Side-chain changes in a minibinder against a putative pre-16S rRNA nuclease

The target was a putative pre-16S rRNA nuclease from an Armatimonadota bacterium, possibly a single domain of that protein. Its binding site comprised a largely hydrophobic stretch of strand and loop, bordered by charged residues and neighbouring helices.

Target sequence: MRILGVDYGLKRIGLAVGETDVNMAFPRPTLAASGQAERDAAAIAELVRDEGFDLVVLGLPLLPSGEEGDQARIVRSLGDALEALGVPIRYVDERGTTRQAHSTLSEIKASKRKRLVDGEAARILVEEFLRAAQ

Starting sequence of the 77-residue helical binder: MTAEEYYAELSPEDRAAIEFLYRNNPPSTGLGRAVRQFLKFVENPEAAREYMSDEMLLKFYRVVVEKAREEAARAAQ

Here is the predicted structure of the unmutated complex.
């Protein structure tokens, strides 16, 4: 199964690829976010079709309490738009994923790390999904 | 070590295992996609570094080579 991991931000969409056959997740180039759920979902659905992804894994940015805040509601709007386009989705708890992405990149110059962090965050989401499915 | 150094140090047996993985796994499979992506990274590692760390690129190389070794060993049995 080929999985597309999505870390949805206001300006950038962090992306990663998961291959269940090799139990591996790796980053891929980001997309620009329009900030409109339907438009961004259409861009992701095109990628899913063109590259043959079977599932989209969305990071759900819960509050530290585990409750859904404004950011989680924005992600759910994206998820609803993707489902409306026929794209299968799953949510993964995203608490601490951005901090973890910065940690895994801590040995890298700050300017390069900023460019890489969105893809690494998406990769961590896919890795967690693959681990949980075992 | 860098991903380039890791690749340069691969044995002839490892290189044969990678070729075996490529030939026996079409791009419709996860292993087939992984080995093809590996070969693209080998051809242009600087392009990969636009969106992944050196450490992640090396990890990717190691995983693909380990899978190639496993597949070659299974075929020899």
């Amino acid at each position: 199964m080929r999985i597309l991991g999505v870390d949805y931000g206001l300006k950038r969409i962090g992306l990663a690829v998961g291959e269940t056959d090799v139990n591996m997740a790796f980053p891929r180039p980001t997309l620009a976010a329009s900030g409109q759920a339907e438009r961004d979902a259409a861009a992701i659905a095109e990628l899913v079709r063109d590259e043959g992804f079977d599932l989209v894994v969305l990071g759900l940015p819960l509050l530290p309490s585990g409750e859904e805040g404004d950011q989680a509601r924005i992600v759910r709007s994206l998820g609803d738009a993707l489902e409306a386009l026929g794209v299968p989705i799953r949510y993964v708890d995203e608490r601490g994923t951005t901090r973890q992405a910065h940690s895994t990149l801590s040995e890298i110059k700050a300017s390069k790390r900023k460019r890489l962090v969105d893809g690494e965050a998406a990769r961590i989401l896919v890795e967690e999904f693959l681990r949980a499915a075992q | 070590m860098t991903a380039e150094e890791y690749y340069a140090e691969l044995s002839p047996e490892d290189r044969a295992a990678i070729e075996f993985l490529y030939r026996n796994n079409p791009p419709s499979t996860g292993l087939g996609r992984a080995v093809r992506q590996f070969l693209k990274f080998v051809e242009n590692p600087e392009a990969a570094r636009e969106y992944m760390s050196d450490e992640m690129l090396l990890k990717f190389y190691r995983v693909v080579v380990e899978k190639a070794r496993e597949e070659a060993a299974r075929a020899a049995q």

No binding was measured, and every structure and outcome described here is a prediction. Each design was made from the best one so far, termed the template, and compared with it. All mutations were in the binder, and target residues are marked as such.

Per the model, binding after Y22K and F60E fell far below that of the starting template. Binder position 22 had no stable target contact before or after. F60 had rested on target M24 and F26, and glutamate occupied the same place, while A34 lost contact with target V22. A charge against this nonpolar patch was the likely cost, although Y22K may have contributed.

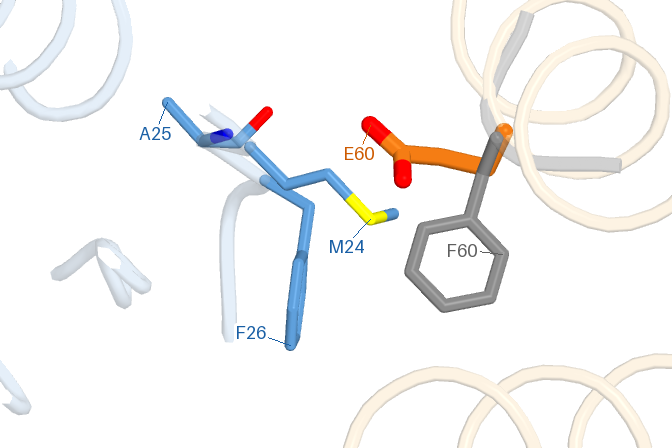
F60E beside target M24, A25 and F26, with the old side chain in gray, the new one in orange and target residues in blue. Each close-up shows one of several predicted models, with close polar atoms joined by dashes; the text counts only contacts that most of the models share.

The R33A, A34S variant was predicted to bind far worse. In the binder's third helix, R33 had formed a salt bridge with target E19, whereas alanine only touched target R2. Serine gave up the contact of A34 with target V22, and the salt bridge from K59 to target E127 also disappeared. These losses plausibly added up, but the two mutations were not separated.

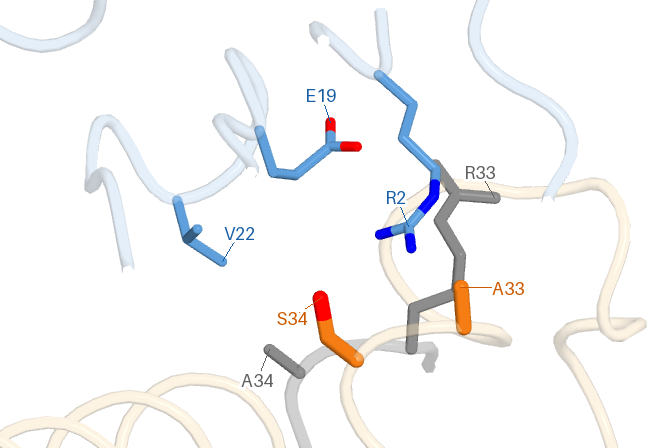
R33A and A34S with target R2, E19 and V22.

Introducing E50W and S53M gave looser predicted binding. Tryptophan kept the backbone hydrogen bond to target R115 and also lay against that residue. In the binder loop, S53 had only grazed the target, while methionine reached target T104 and L105. The added contacts did not explain the decline.

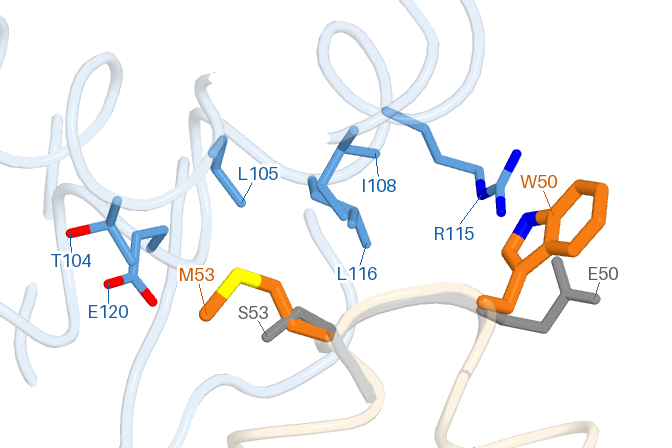
E50W and S53M with target T104, L105, R115 and L116.

F60L appeared beneficial to modelled binding and was carried forward. Leucine, in the binder's fifth helix, retained the contacts with target M24 and F26. Nearby, A34 now met target M24 and F41 met target F26, although the G30 backbone lost its hydrogen bond to target D21. A smaller side chain that remained nonpolar, unlike glutamate, may have let its neighbours settle onto the patch.

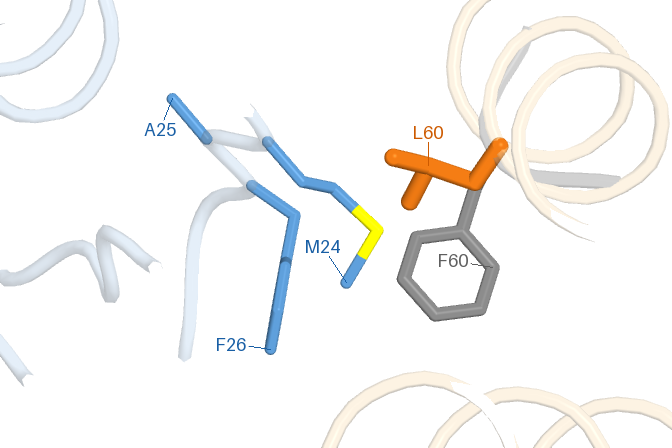
F60L with target M24, A25 and F26.

The Q37E, K67A mutant looked like a large step backward in the predictions. Q37 had lain against target F26, which glutamate scarcely reached, and alanine lost the contact of K67 with target V22. A34 also left target M24. Either mutation could have hurt by reducing coverage of the hydrophobic stretch.

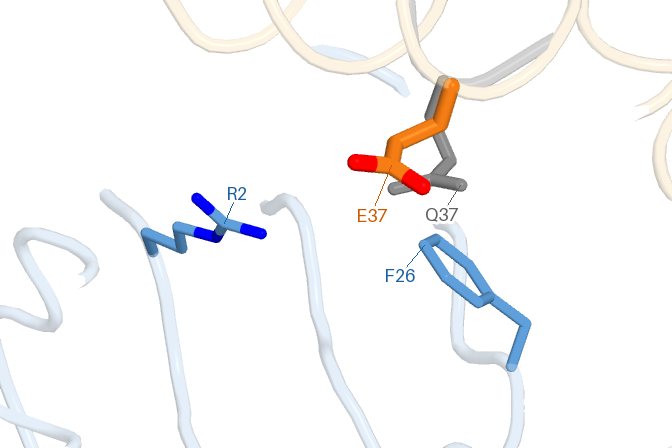
Q37E with target R2 and F26.

Computed binding moved downward from the template after S53R. Where serine had made only glancing contact, arginine hydrogen-bonded to the backbone of target T104 and leaned on target L105. However, M56 lost contact with target P27, suggesting that the long side chain was accommodated at a neighbour's expense.

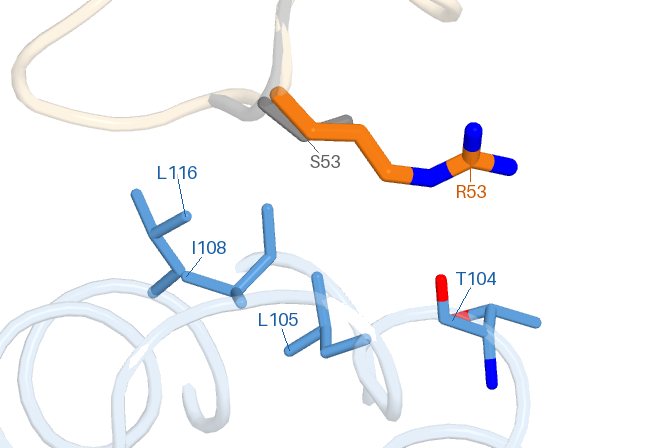
S53R with target T104, L105, I108 and L116.

The Q37E, R49D variant was expected to bind far worse. Glutamate stayed on target F26 this time, but F41 left that ring and A34 left target M24. Position 49, in the binder's fourth helix, remained at the fringe near target K112 and L116. Both designs containing Q37E fared badly, which cast suspicion on it without isolating it.

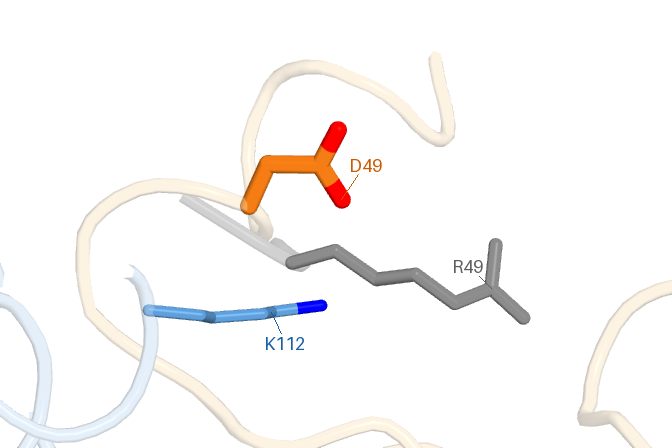
R49D with target K112.

Introducing Q37M alone led to much looser binding in the model. Methionine touched target F26 as glutamine had, yet the contacts of F41 with target F26 and A34 with target M24 again vanished. Greater hydrophobicity was therefore not enough, and the neutral amide of glutamine may have suited this edge of the patch better than either replacement.

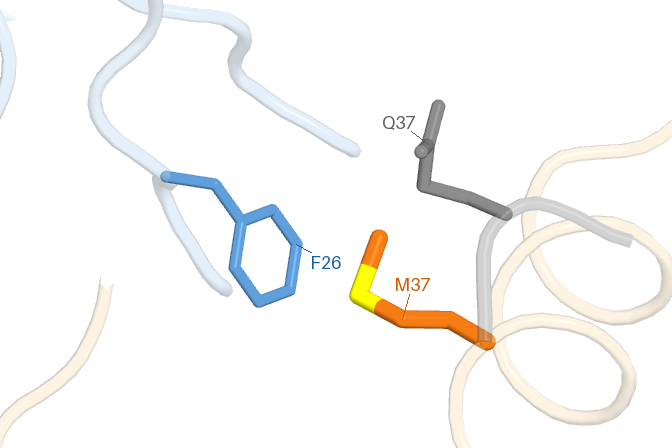
Q37M with target F26.

Together, R33I and R49Y appeared highly detrimental to predicted binding. The binder could not be placed reliably on the target, so no new contacts could be assigned. Isoleucine, like alanine earlier, could not supply the salt bridge of R33 to target E19. That offered one explanation, though an effect of tyrosine at the peripheral position 49 was not excluded.

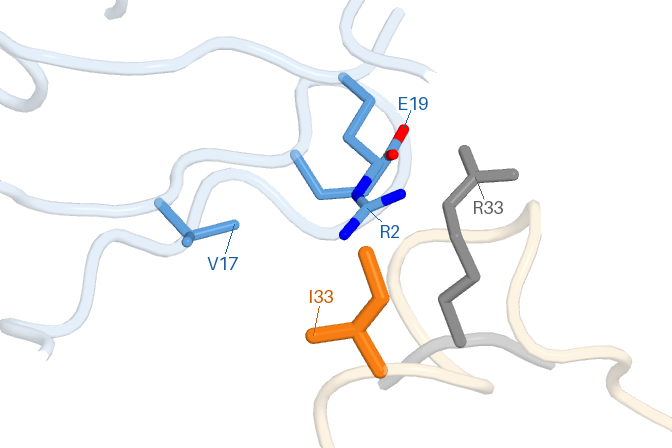
R33I with target R2, V17 and E19.

As modelled, the F41H mutant looked like a major setback. F41, in the binder's third helix, had rested against target F26, whereas histidine found no lasting partner. Q37 also lost target F26, and both A34 and L60 lost target M24. The smaller, more polar ring seemed unable to support the surrounding hydrophobic cluster.

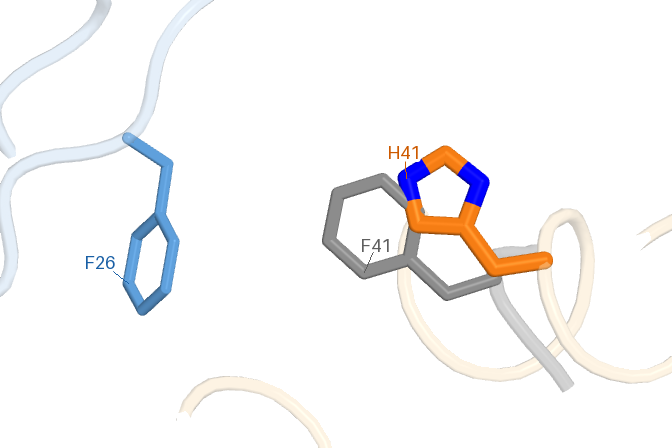
F41H with target F26.

Per the model, binding dropped steeply after M56H. Methionine, in the binder's fifth helix, had spanned target P27 and R123. Histidine stayed against target R123 and hydrogen-bonded to it, but lost the proline, while A34 left target M24. The new polar bond apparently did not repay the lost nonpolar contact.

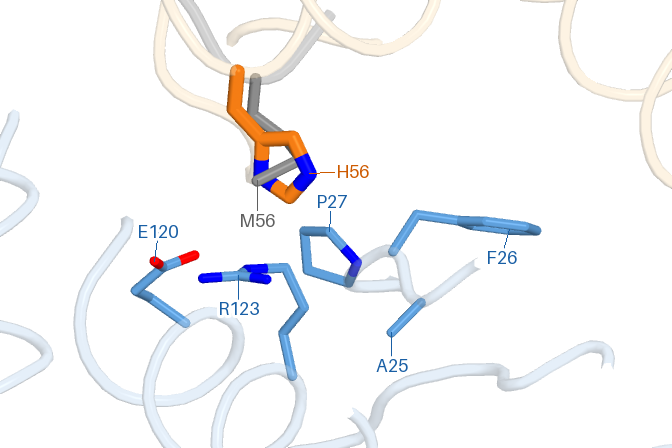
M56H with target F26, P27, E120 and R123.

The A34V, R49L variant was predicted to bind better and became the template. Alanine had touched target M24, whereas the larger valine lay against target E19 and V22. M56 gained contact with target F26 as F41 lost it. L49, like the arginine before it, only brushed target K112 and L116. Valine may have filled space better, and removing a positive charge near target K112 may also have helped, but neither mutation was tested alone.

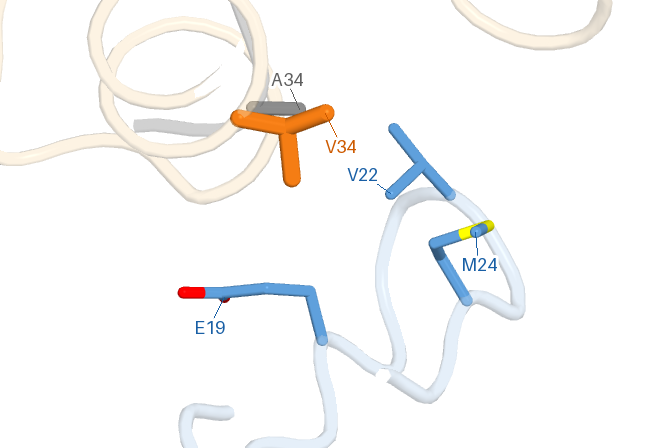
A34V with target E19, V22 and M24.

Introducing S53R with M56V produced tighter predicted binding, and both were retained. In place of serine's glancing contacts, arginine lay along target T104, L105 and E120 and formed a salt bridge with that glutamate, despite the like charge of target R123 nearby. Valine kept target F26 and R123 but released target P27, and F41 returned to target F26. S53R alone had been unfavourable and had lacked this bridge, so the shorter residue at position 56 may have made room for it. The template had also acquired A34V and R49L in the meantime.

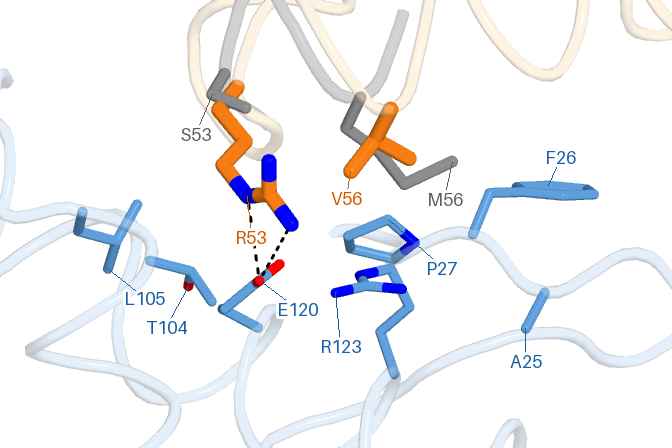
S53R and M56V with target F26, P27, T104, L105, E120 and R123.

The pair L31S and E50L appeared detrimental to computed binding. L31 had covered target V22, which serine hardly reached. E50 was by now only marginally in contact with target R115 and L116, and leucine merely skimmed the latter. R53 also packed less closely against target E120. Uncovering target V22 was a plausible cause, though not an isolated one.

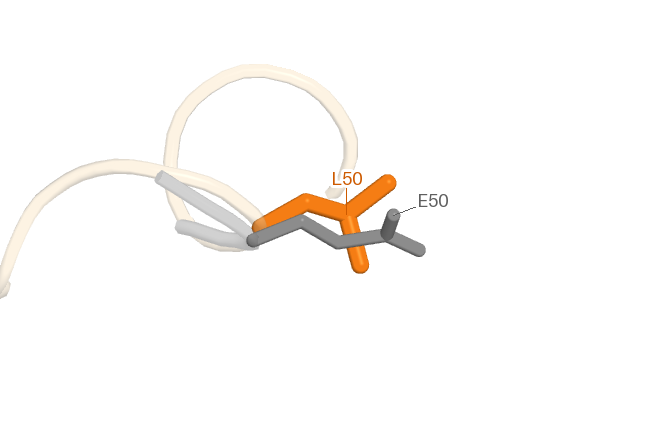
E50L, with no target residue close enough to be drawn.

The F41A, L49I mutant looked like a large step backward for predicted binding. Alanine lost the contact with target F26, and L60 lost it too. Isoleucine remained as peripheral as leucine, and a new salt bridge from E50 to target R115 did not rescue the design. Given the result with F41H, removal of the phenyl ring was the likelier cause.

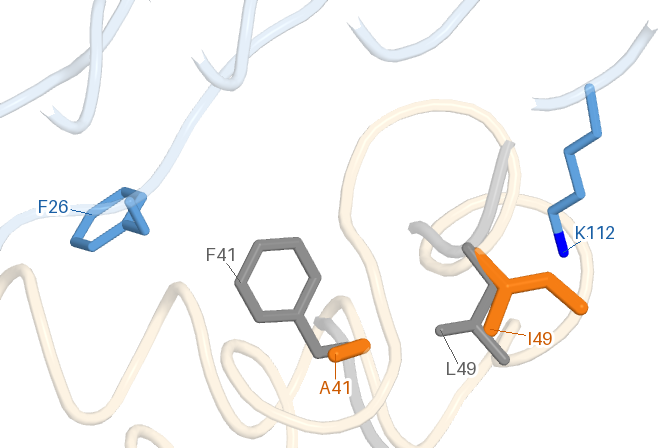
F41A and L49I with target F26 and K112.

Modelled binding moved downward after V56L. Leucine kept target R123 but exchanged target F26 for target P27. Although V34 gained target M24, R53 lost its packing against target E120, and K59 lost its salt bridge to target E127. This fitted the inference that a compact residue at position 56 suited the neighbouring R53.

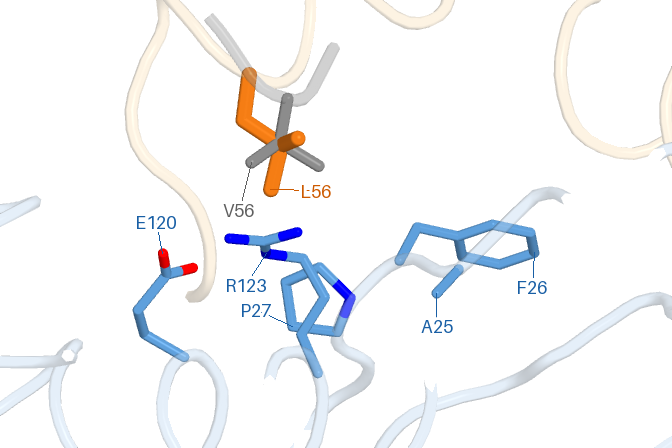
V56L with target F26, P27, E120 and R123.

The best design overall carried A34V, R49L, S53R, M56V and F60L. It was predicted to bind far better than the starting design, and its interface was modelled with confidence.

Final sequence: MTAEEYYAELSPEDRAAIEFLYRNNPPSTGLGRVVRQFLKFVENPEAALEYMRDEVLLKLYRVVVEKAREEAARAAQ

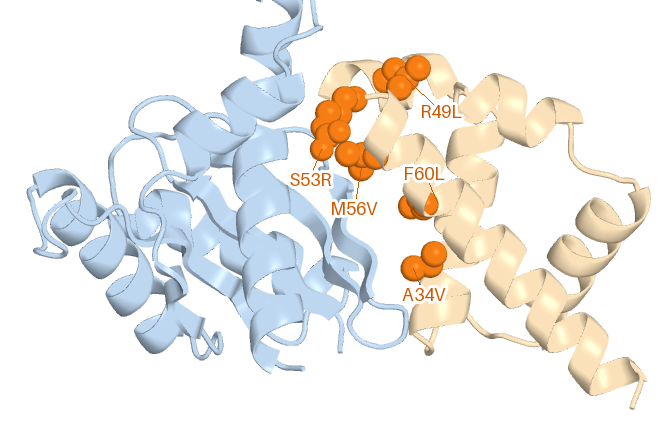
The final complex, with the target in pale blue, the binder in pale orange and side chains that differ from the start as orange spheres.

Overall, the predictions favoured a closely fitted, mostly nonpolar cover for the target's hydrophobic stretch. L31 and V34 lay on target V22, L60 and V63 on target M24, and F41, V56 and L60 on target F26, while the unvaried Y51 and M52 covered target P27. In the binder, leucine was preferred to phenylalanine at position 60, but position 41 did best with its phenyl ring and position 37 with glutamine. Around this core, the favoured design paired long basic side chains with acids: R33 with target E19, K59 with target E127, and R53 with target E120, the last best accompanied by a compact valine at binder position 56. Leucine was accepted at the peripheral position 49.

The predictions argued against histidine at binder positions 41 and 56, methionine at 37, and leucine at 56 beside R53. On the weaker evidence of paired mutations, they also disfavoured acids at 37 and 60, serine at 31 and 34, and the loss of R33. Added contacts at the rim did not by themselves make a better design.